# Side-chain recognition between a nanobody and a putative quinol monooxygenase

The target, a putative quinol monooxygenase from Simiduia (possibly one domain of it): MSATRINRFVAKAGQADALKLFLTELIPYITASPGCESCELLQQESQKTEFFIVEKWHDKAAHQASVAGFPKDKIQSAMALLAEAPQGNYYQRC

The starting binder, a nanobody of 123 residues: QVQLQESGGGLVQAGGSLRLSCAASGRTSSILVMGWFRQAPGKEREFVTAIDLFFSYTNYADSVKGRFTISRDNAKNTAYLQMNSLKPEDTAVYYCAGESGYDYPKPSAYDYWGQGTQVTVSS

Modelled complex:
């Protein structure tokens, strides 16, 4: 059964363009991961610092493997851009 | 150098709830994963749960799934473990751990450890 992952990211003031660049570069990695069915980066229309990534996966295990394979040094750099802890959850289709 | 300090342990009746805290200090920007392990007398230290600080992915041991919840407050550099529906087999010393990798269940992957806090669940 497919799994939907939705993650929310909020940039520090003045860092929206830097975070957008990082998240845009993250999309090809996610899309190429085994079991990824789709991946979409969204930016809030008014609050330019707010982003969502909506991912569809064949199963939760595929999403877990993708997270485990991502280079940690790139994650450390991105953490400095965030105003808040990222939020993420699994969702199922109704 | 990162220091981790657990708090919130204690004695609780079976079916009860307890919330553990793990405060991180020092160069906390190097931590990518925060986790909880536990060790009962005569047993090996076992994985309980962990949270990835960027992707917000959580992982739980099967024995605690649905009963325990990990969370974090980045502003306070603190992780929390909410333990509900506690059972006598949950009795253990609980350790907070931090790492810069993604191998959540393996204690050898964690670079930083707290001193532990005792949780005792009476029947």
């Amino acid at each position: 059964m497919s799994a939907t992952r939705i993650n929310r990211f909020v940039a520090k003031a003045g860092q929206a363009d830097a975070l957008k660049l990082f998240l845009t570069e993250l999309i090809p990695y996610i899309t190429a991961s085994p079991g990824c069915e789709s991946c979409e980066l969204l930016q809030q229309e008014s609050q330019k610092t707010e982003f969502f990534i909506v991912e569809k996966w064949h199963d939760k295990a595929a999403h877990q493997a993708s997270v485990a394979g991502f280079p940690k040094d790139k994650i450390q750099s991105a953490m400095a851009l965030l105003a808040e802890a990222p939020q993420g959850n699994y969702y199922q289709r109704c | 150098q990162v220091q981790l300090q657990e708090s919130g342990g204690g004695l609780v009746q079976a079916g009860g709830s307890l919330r553990l805290s793990c405060a991180a200090s020092g160069r906390t920007s190097s931590i990518l994963v925060m986790g909880w392990f536990r060790q009962a007398p005569g047993k090996e230290r076992e994985f309980v749960t962990a949270i990835d600080l960027f992707f917000s992915y959580t992982n739980y041991a099967d024995s605690v799934k649905g009963r325990f919840t990990i969370s974090r407050d980045n502003a306070k550099n603190t992780a929390y473990l909410q333990m509900n529906s506690l059972k006598p087999e949950d009795t253990a010393v609980y350790y907070c751990a931090g790492e810069s990798g993604y191998d959540y269940p393996k204690p050898s992957a964690y670079d930083y450890w707290g001193q532990g806090t005792q949780v005792t669940v009476s029947s």

The site spanned helices bearing target Phe22, Gln64, Val67 and Lys72 to Met79, strands bearing Arg5, Asn7, Phe9 and Tyr90, and adjoining loops. Residues are numbered sequentially along each chain, without an antibody scheme. All structures and changes in binding were computed, and none was measured.

At the start, binder Phe54, in CDR2, lay among target Phe9, Phe22, Ile75, Ala78, Met79 and Leu82. Its neighbour Phe55 rested against target Val67, Phe70 and Ile75, while its backbone hydrogen-bonded to target Arg5 and Asn7. Binder Leu32 in CDR1 and Tyr102 in CDR3 both met target Lys72 and Ile75. Each variant was built on, and compared with, the best design so far, called the template.

## 1. S100D

The CDR3 substitution S100D left the modelled interface about level with the template. Binder Ser100 had only grazed target Lys72 and Gln76, whereas aspartate formed a salt bridge with Lys72. Binder Tyr102 meanwhile lost its contact with that lysine. This loss, or the cost of stripping water from the charges, may have offset the new pairing. The starting design remained the template.

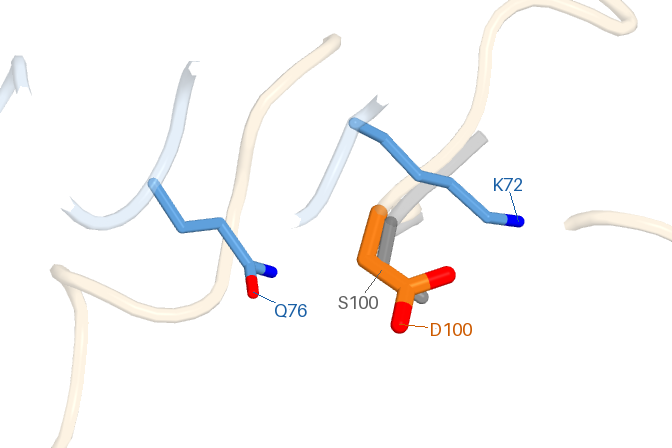
S100D beside target Lys72 and Gln76, with the old side chain gray, the new one orange and target residues blue. Dashes in these pictures mark polar contacts in a single prediction; the text goes by what most predictions agree on, which may be fewer bonds.

## 2. S56V and Y57L

With S56V and Y57L together in CDR2, the modelled interface improved. Binder Val56 kept the backbone hydrogen bond to target Arg5 and gave up serine's bond to the Pro86 backbone, but its packing spread from target Gln87 to include Pro86 and Gly88. Binder Leu57 lost tyrosine's hydrogen bond to target Gln64, stayed against that residue, and also reached Val67 and Tyr90. Elsewhere, binder Tyr102 parted from target Lys72.

Broader nonpolar contact plausibly outweighed the lost hydrogen bonds, although neither substitution could be credited separately. This variant became the template.

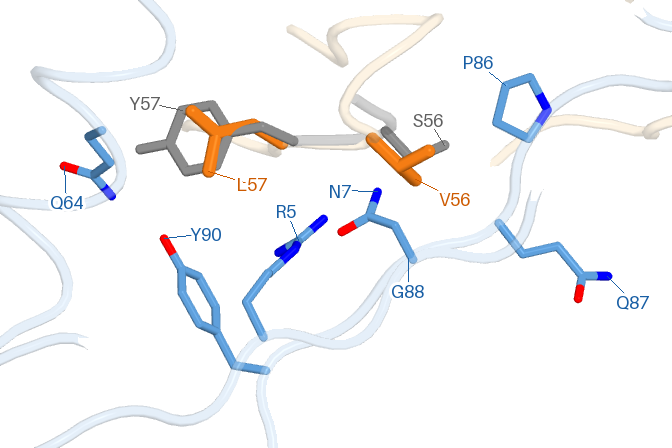
S56V and Y57L with target Arg5, Gln64, Pro86, Gln87, Gly88 and Tyr90.

## 3. S29R

In CDR1, S29R made no appreciable difference to the prediction. Binder Ser29 had skimmed target Met79, and the much longer arginine merely brushed target Gln76. Its charge apparently found no partner at this edge of the site, and serine was retained.

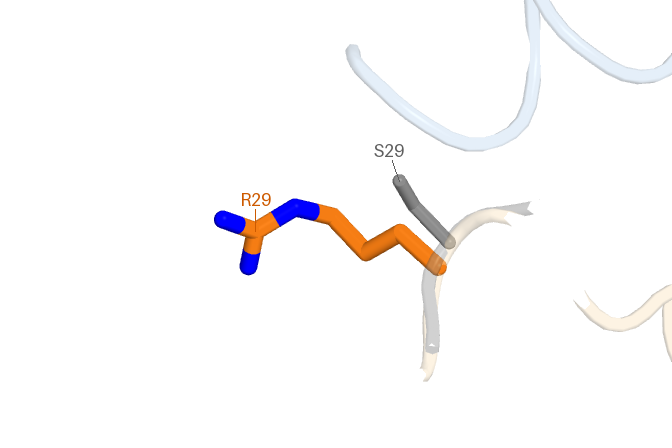
S29R, with no target residue near enough to be drawn.

## 4. L32F

The L32F variant came out roughly even in the prediction. Binder Leu32 had lain against target Lys72, Ile75 and Gln76, while phenylalanine covered Ile75, Gln76 and Met79. Binder Tyr102 regained target Lys72, but the binder's framework Arg72 lost contact with target Ala85. The larger side chain seemed to redistribute packing without a net benefit, so the template stood.

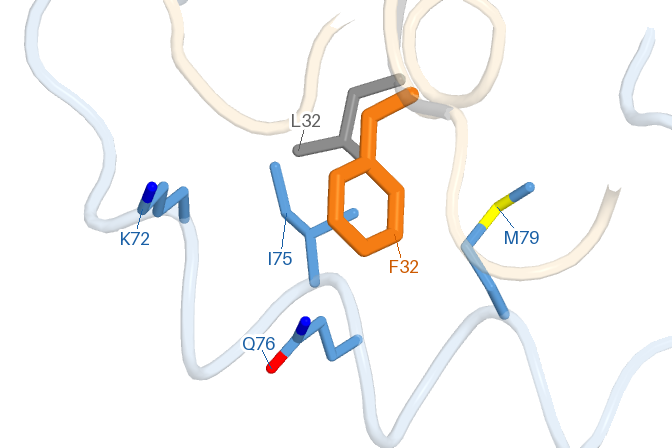
L32F against target Lys72, Ile75, Gln76 and Met79.

## 5. L32V and F55P

When L32V was combined with F55P, the modelled interface deteriorated sharply. The variant could not be placed reliably on the target, leaving only the old contacts as a guide. Proline lacks both an amide hydrogen and an aromatic ring, so it may have disrupted the backbone bonding and the packing of binder Phe55. Valine also shortened the binder's reach toward the target helix around Ile75. The effects could not be separated, and both substitutions were dropped.

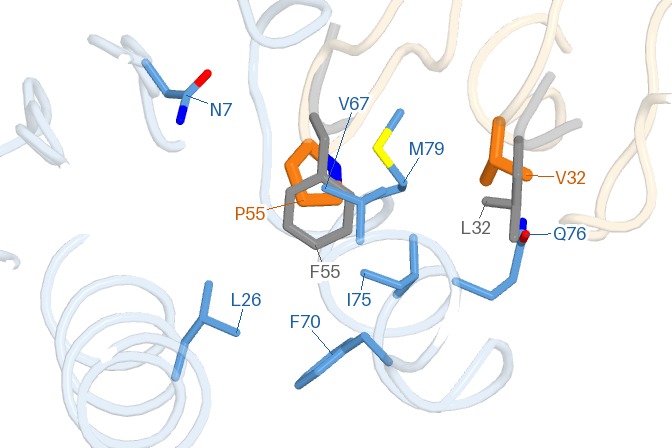
L32V and F55P with target Asn7, Val67, Phe70, Ile75 and Gln76.

## 6. L32F and Y102N

Pairing L32F with Y102N left the prediction essentially unchanged. This time binder Phe32 met the same target residues as leucine had: Lys72, Ile75 and Gln76. Binder Tyr102 had made only glancing contact with target Val67 and Ile75, whereas asparagine settled against target Ala68 and hydrogen-bonded to its backbone. The added bond brought the pair no evident advantage, and the template was kept.

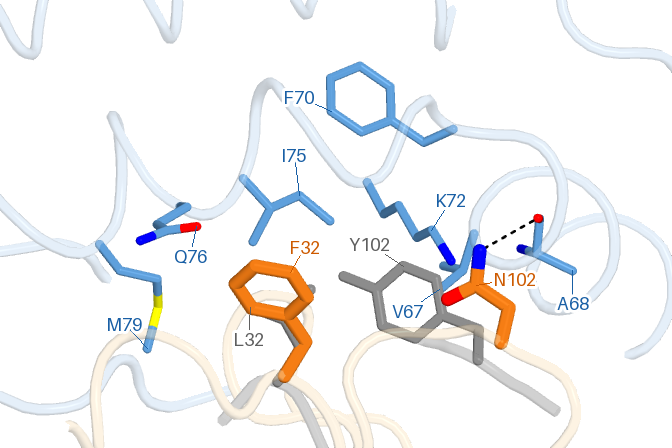
L32F and Y102N near target Val67, Ala68, Lys72, Ile75 and Gln76.

## 7. F55E

F55E came out far behind in the prediction, with no dependable bound arrangement. The ring of binder Phe55 had occupied a nonpolar patch formed by target Val67, Phe70 and Ile75. A carboxylate there would have to shed water without a compensating partner among those residues, probably adding to the cost of losing the ring. Phenylalanine stayed.

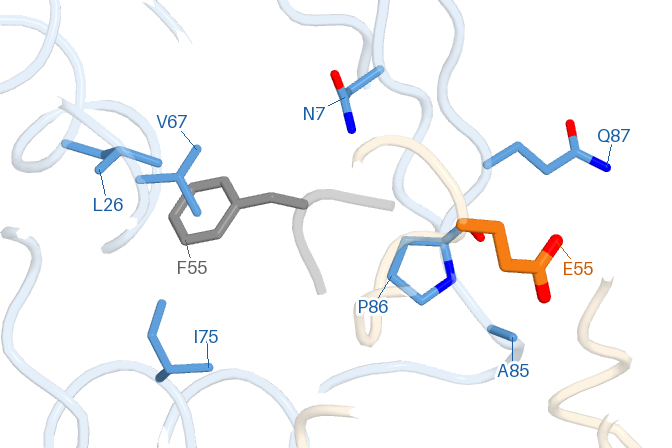
F55E laid onto the template's pose, with target Asn7, Leu26, Val67 and Ile75.

## 8. D52Y and V56G

The double substitution D52Y and V56G caused a large deterioration in the modelled interface, and its binding geometry was uncertain. Binder Asp52 had scarcely reached target Val67, but a bulky tyrosine might have disturbed the shape of CDR2. Glycine removed the side chain of binder Val56 from target Pro86, Gln87 and Gly88 and may have loosened the loop. Either could have been responsible, and neither was carried forward.

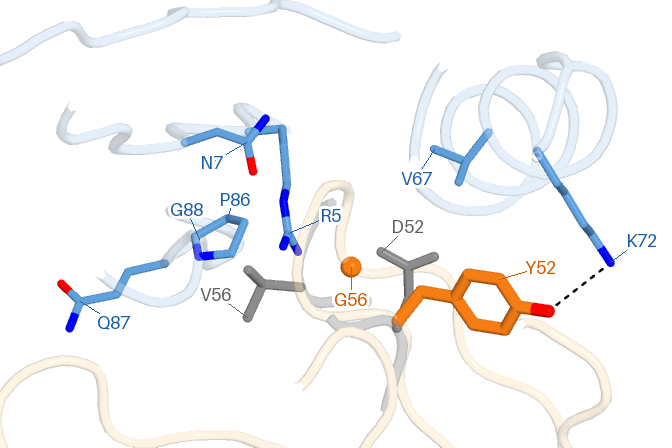
D52Y and V56G with target Arg5, Val67, Pro86, Gln87 and Gly88.

## 9. F55L

With F55L alone, the variant fell far behind the template in the prediction. No trustworthy complex emerged, even though leucine preserved the nonpolar character and backbone amide of binder Phe55. Hydrophobicity by itself therefore seemed insufficient: the surface at target Val67, Phe70 and Ile75 probably required the size or flat shape of the ring. The substitution was discarded.

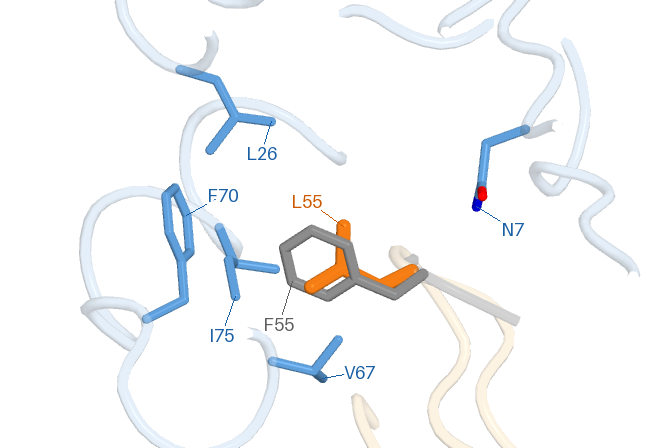
F55L among target Asn7, Leu26, Val67, Phe70 and Ile75.

## 10. L53Y and F55L

Introducing L53Y together with F55L made the modelled interface deteriorate severely, again without a credible placement. Binder Leu53 had been in marginal contact with target Met79 and Pro86. Since F55L had produced a similar result alone, little could be learned about tyrosine except that a nearby ring did not replace the missing one. The template was unchanged.

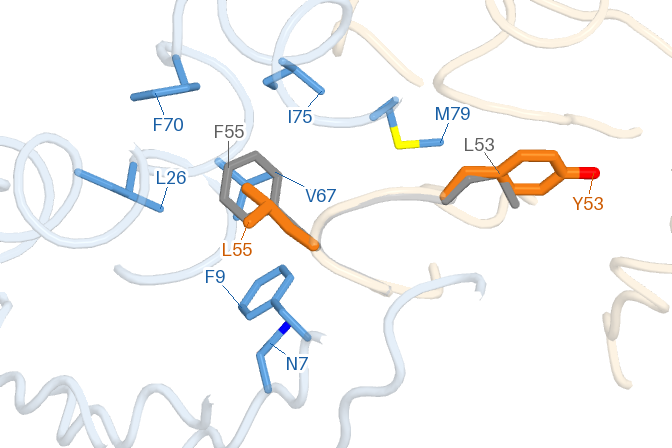
L53Y and F55L with target Phe9, Val67, Phe70, Ile75 and Met79.

## 11. S100V

S100V finished about level in the prediction. Binder Val100 only brushed target Gln76, much as serine had. Elsewhere, the backbone of binder Ser30 gained a hydrogen bond to target Gln76 and binder Tyr102 met target Lys72, while binder Arg72 left target Ala85. Position 100 appeared too peripheral for a small nonpolar group to bury much surface, and valine was not adopted.

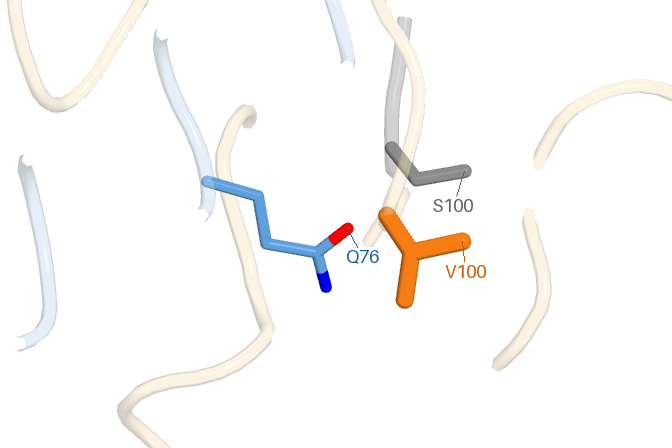
S100V beside target Gln76.

## 12. L57F

The modelled interface deteriorated with L57F. Binder Phe57 still lay against target Gln64 and Tyr90 but lost leucine's contact with Val67. The shifts at binder Ser30, Tyr102 and Arg72 matched those seen with the neutral S100V, which pointed to a local cause. The original tyrosine had also missed target Val67, suggesting that a branched aliphatic chain fitted here better than a rigid ring. Leucine was retained.

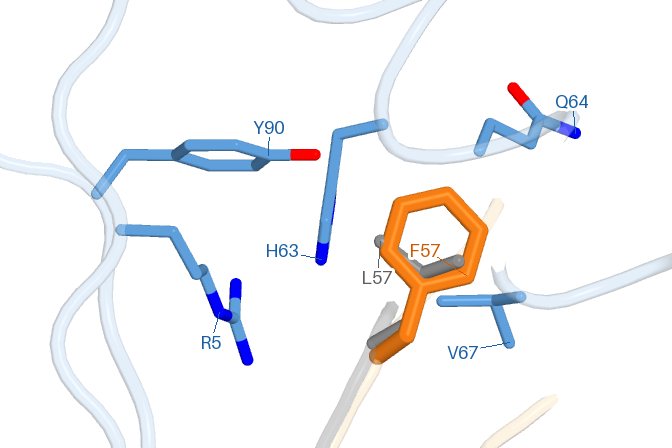
L57F with target Arg5, His63, Gln64, Val67 and Tyr90.

## 13. F54Y

F54Y put the variant far behind in the prediction, and no convincing docked structure resulted. The substitution added only a hydroxyl, but binder Phe54 had been surrounded by nonpolar target side chains, including Phe9, Phe22, Met79 and Leu82. That pocket probably offered the hydroxyl too little room or no hydrogen-bonding partner. The template kept its phenylalanine.

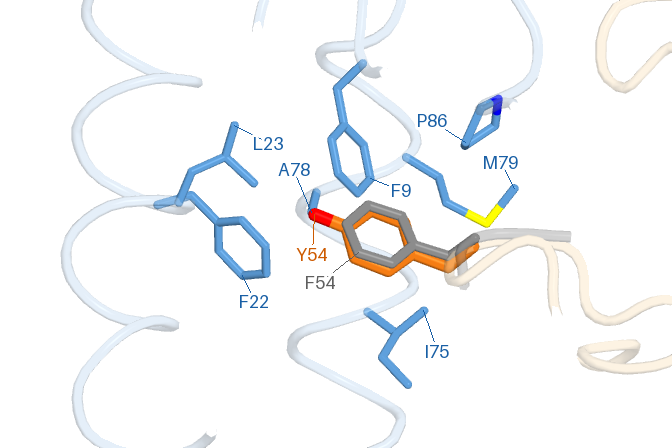
F54Y among target Phe9, Phe22, Leu23, Ile75, Ala78 and Met79.

## 14. S100D

Repeated on the template carrying Val56 and Leu57, S100D left the modelled interface much as it was. Binder Asp100 formed no salt bridge this time and, like serine, stayed at the fringe of target Lys72 and Gln76. A new backbone hydrogen bond from binder Ser30 to target Gln76 brought no clear gain. The earlier charge pairing thus looked easy to lose, and Ser100 remained.

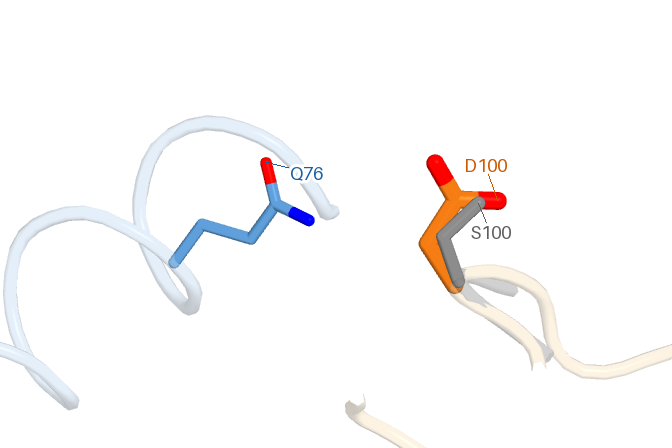
S100D near target Gln76.

## 15. Y102N

On its own, Y102N came out ahead in the prediction. Where binder Tyr102 had loosely approached target Val67 and Ile75, asparagine lay against target Lys72 and hydrogen-bonded to it. A compact amide may have suited this polar rim better than a poorly seated ring. The same substitution had given no advantage alongside L32F, so its benefit seemed to depend on context. This variant became the template.

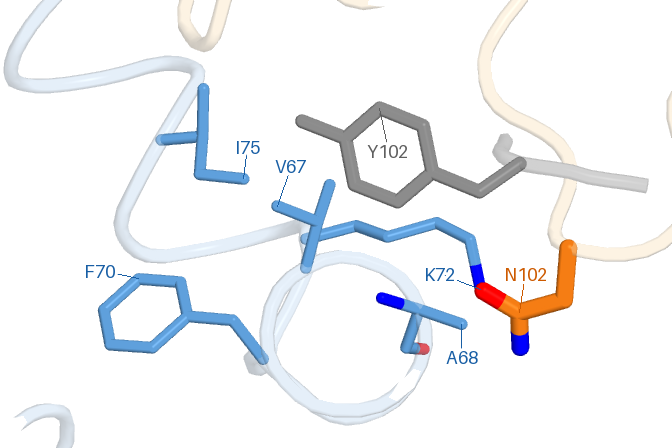
Y102N with target Val67, Ala68, Phe70, Lys72 and Ile75.

## 16. E99Q

After the CDR3 substitution E99Q, the modelled interface improved. Neither glutamate nor glutamine at binder position 99 made persistent contact with the target, so the contacts did not explain the result. Removing the charge might have acted indirectly on the loop. The substitution was kept.

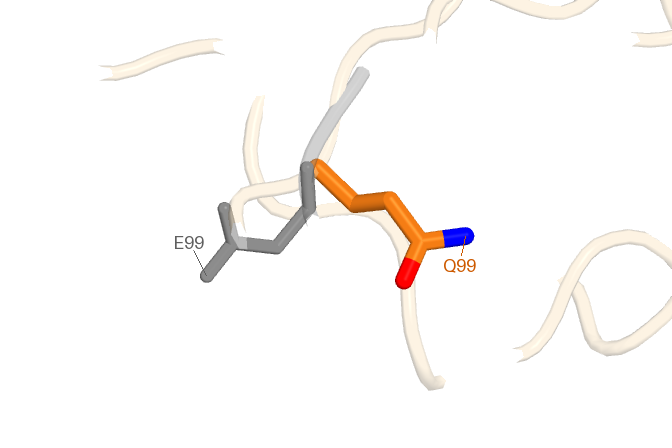
E99Q, with no target residue within drawing range.

## The resulting design

The best design overall carried S56V, Y57L, E99Q and Y102N: QVQLQESGGGLVQAGGSLRLSCAASGRTSSILVMGWFRQAPGKEREFVTAIDLFFVLTNYADSVKGRFTISRDNAKNTAYLQMNSLKPEDTAVYYCAGQSGNDYPKPSAYDYWGQGTQVTVSS

It came out far ahead of the starting nanobody in the prediction, although confidence in its interface was only moderate. Binder Asn102 still rested on target Lys72 but now hydrogen-bonded to the Ala68 backbone, and binder Leu57 also reached target His63. Binder framework residues Arg72, Asn74 and Lys76 gathered around the target loop at Ala85.

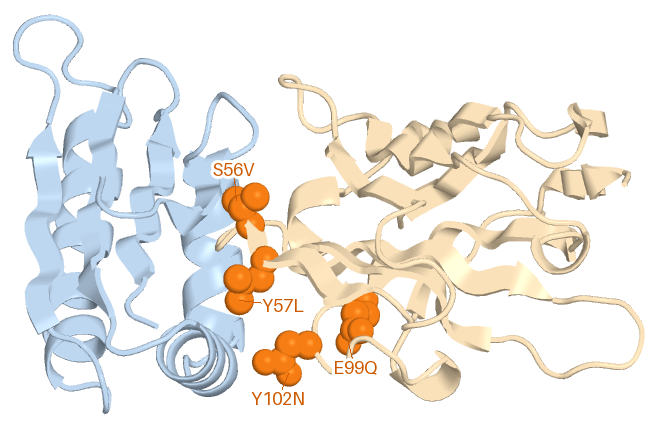
The whole final complex, with the target pale blue, the binder pale orange and side chains that differ from the start as orange spheres.

## What the target wanted from a binder

The predictions favored an interface carried by CDR2, with phenylalanine at binder position 54 in the pocket around target Phe9 and Phe22, and another at 55 against target Val67, Phe70 and Ile75. Beside them, they favored the aliphatic pair Val56 and Leu57, with the loop's backbone bonded to target Arg5 and Asn7. In CDR3, a small polar amide was preferred at 102, alongside Leu32 in CDR1, and neutral glutamine was preferred to glutamate at 99.

The substitutions tried at binder positions 29 and 100, and a larger residue at 32, offered no predicted gain. The changes to avoid, according to the predictions, were a hydroxyl on the ring at 54, loss of the ring at 55, phenylalanine in place of leucine at 57, and the combination of D52Y with V56G.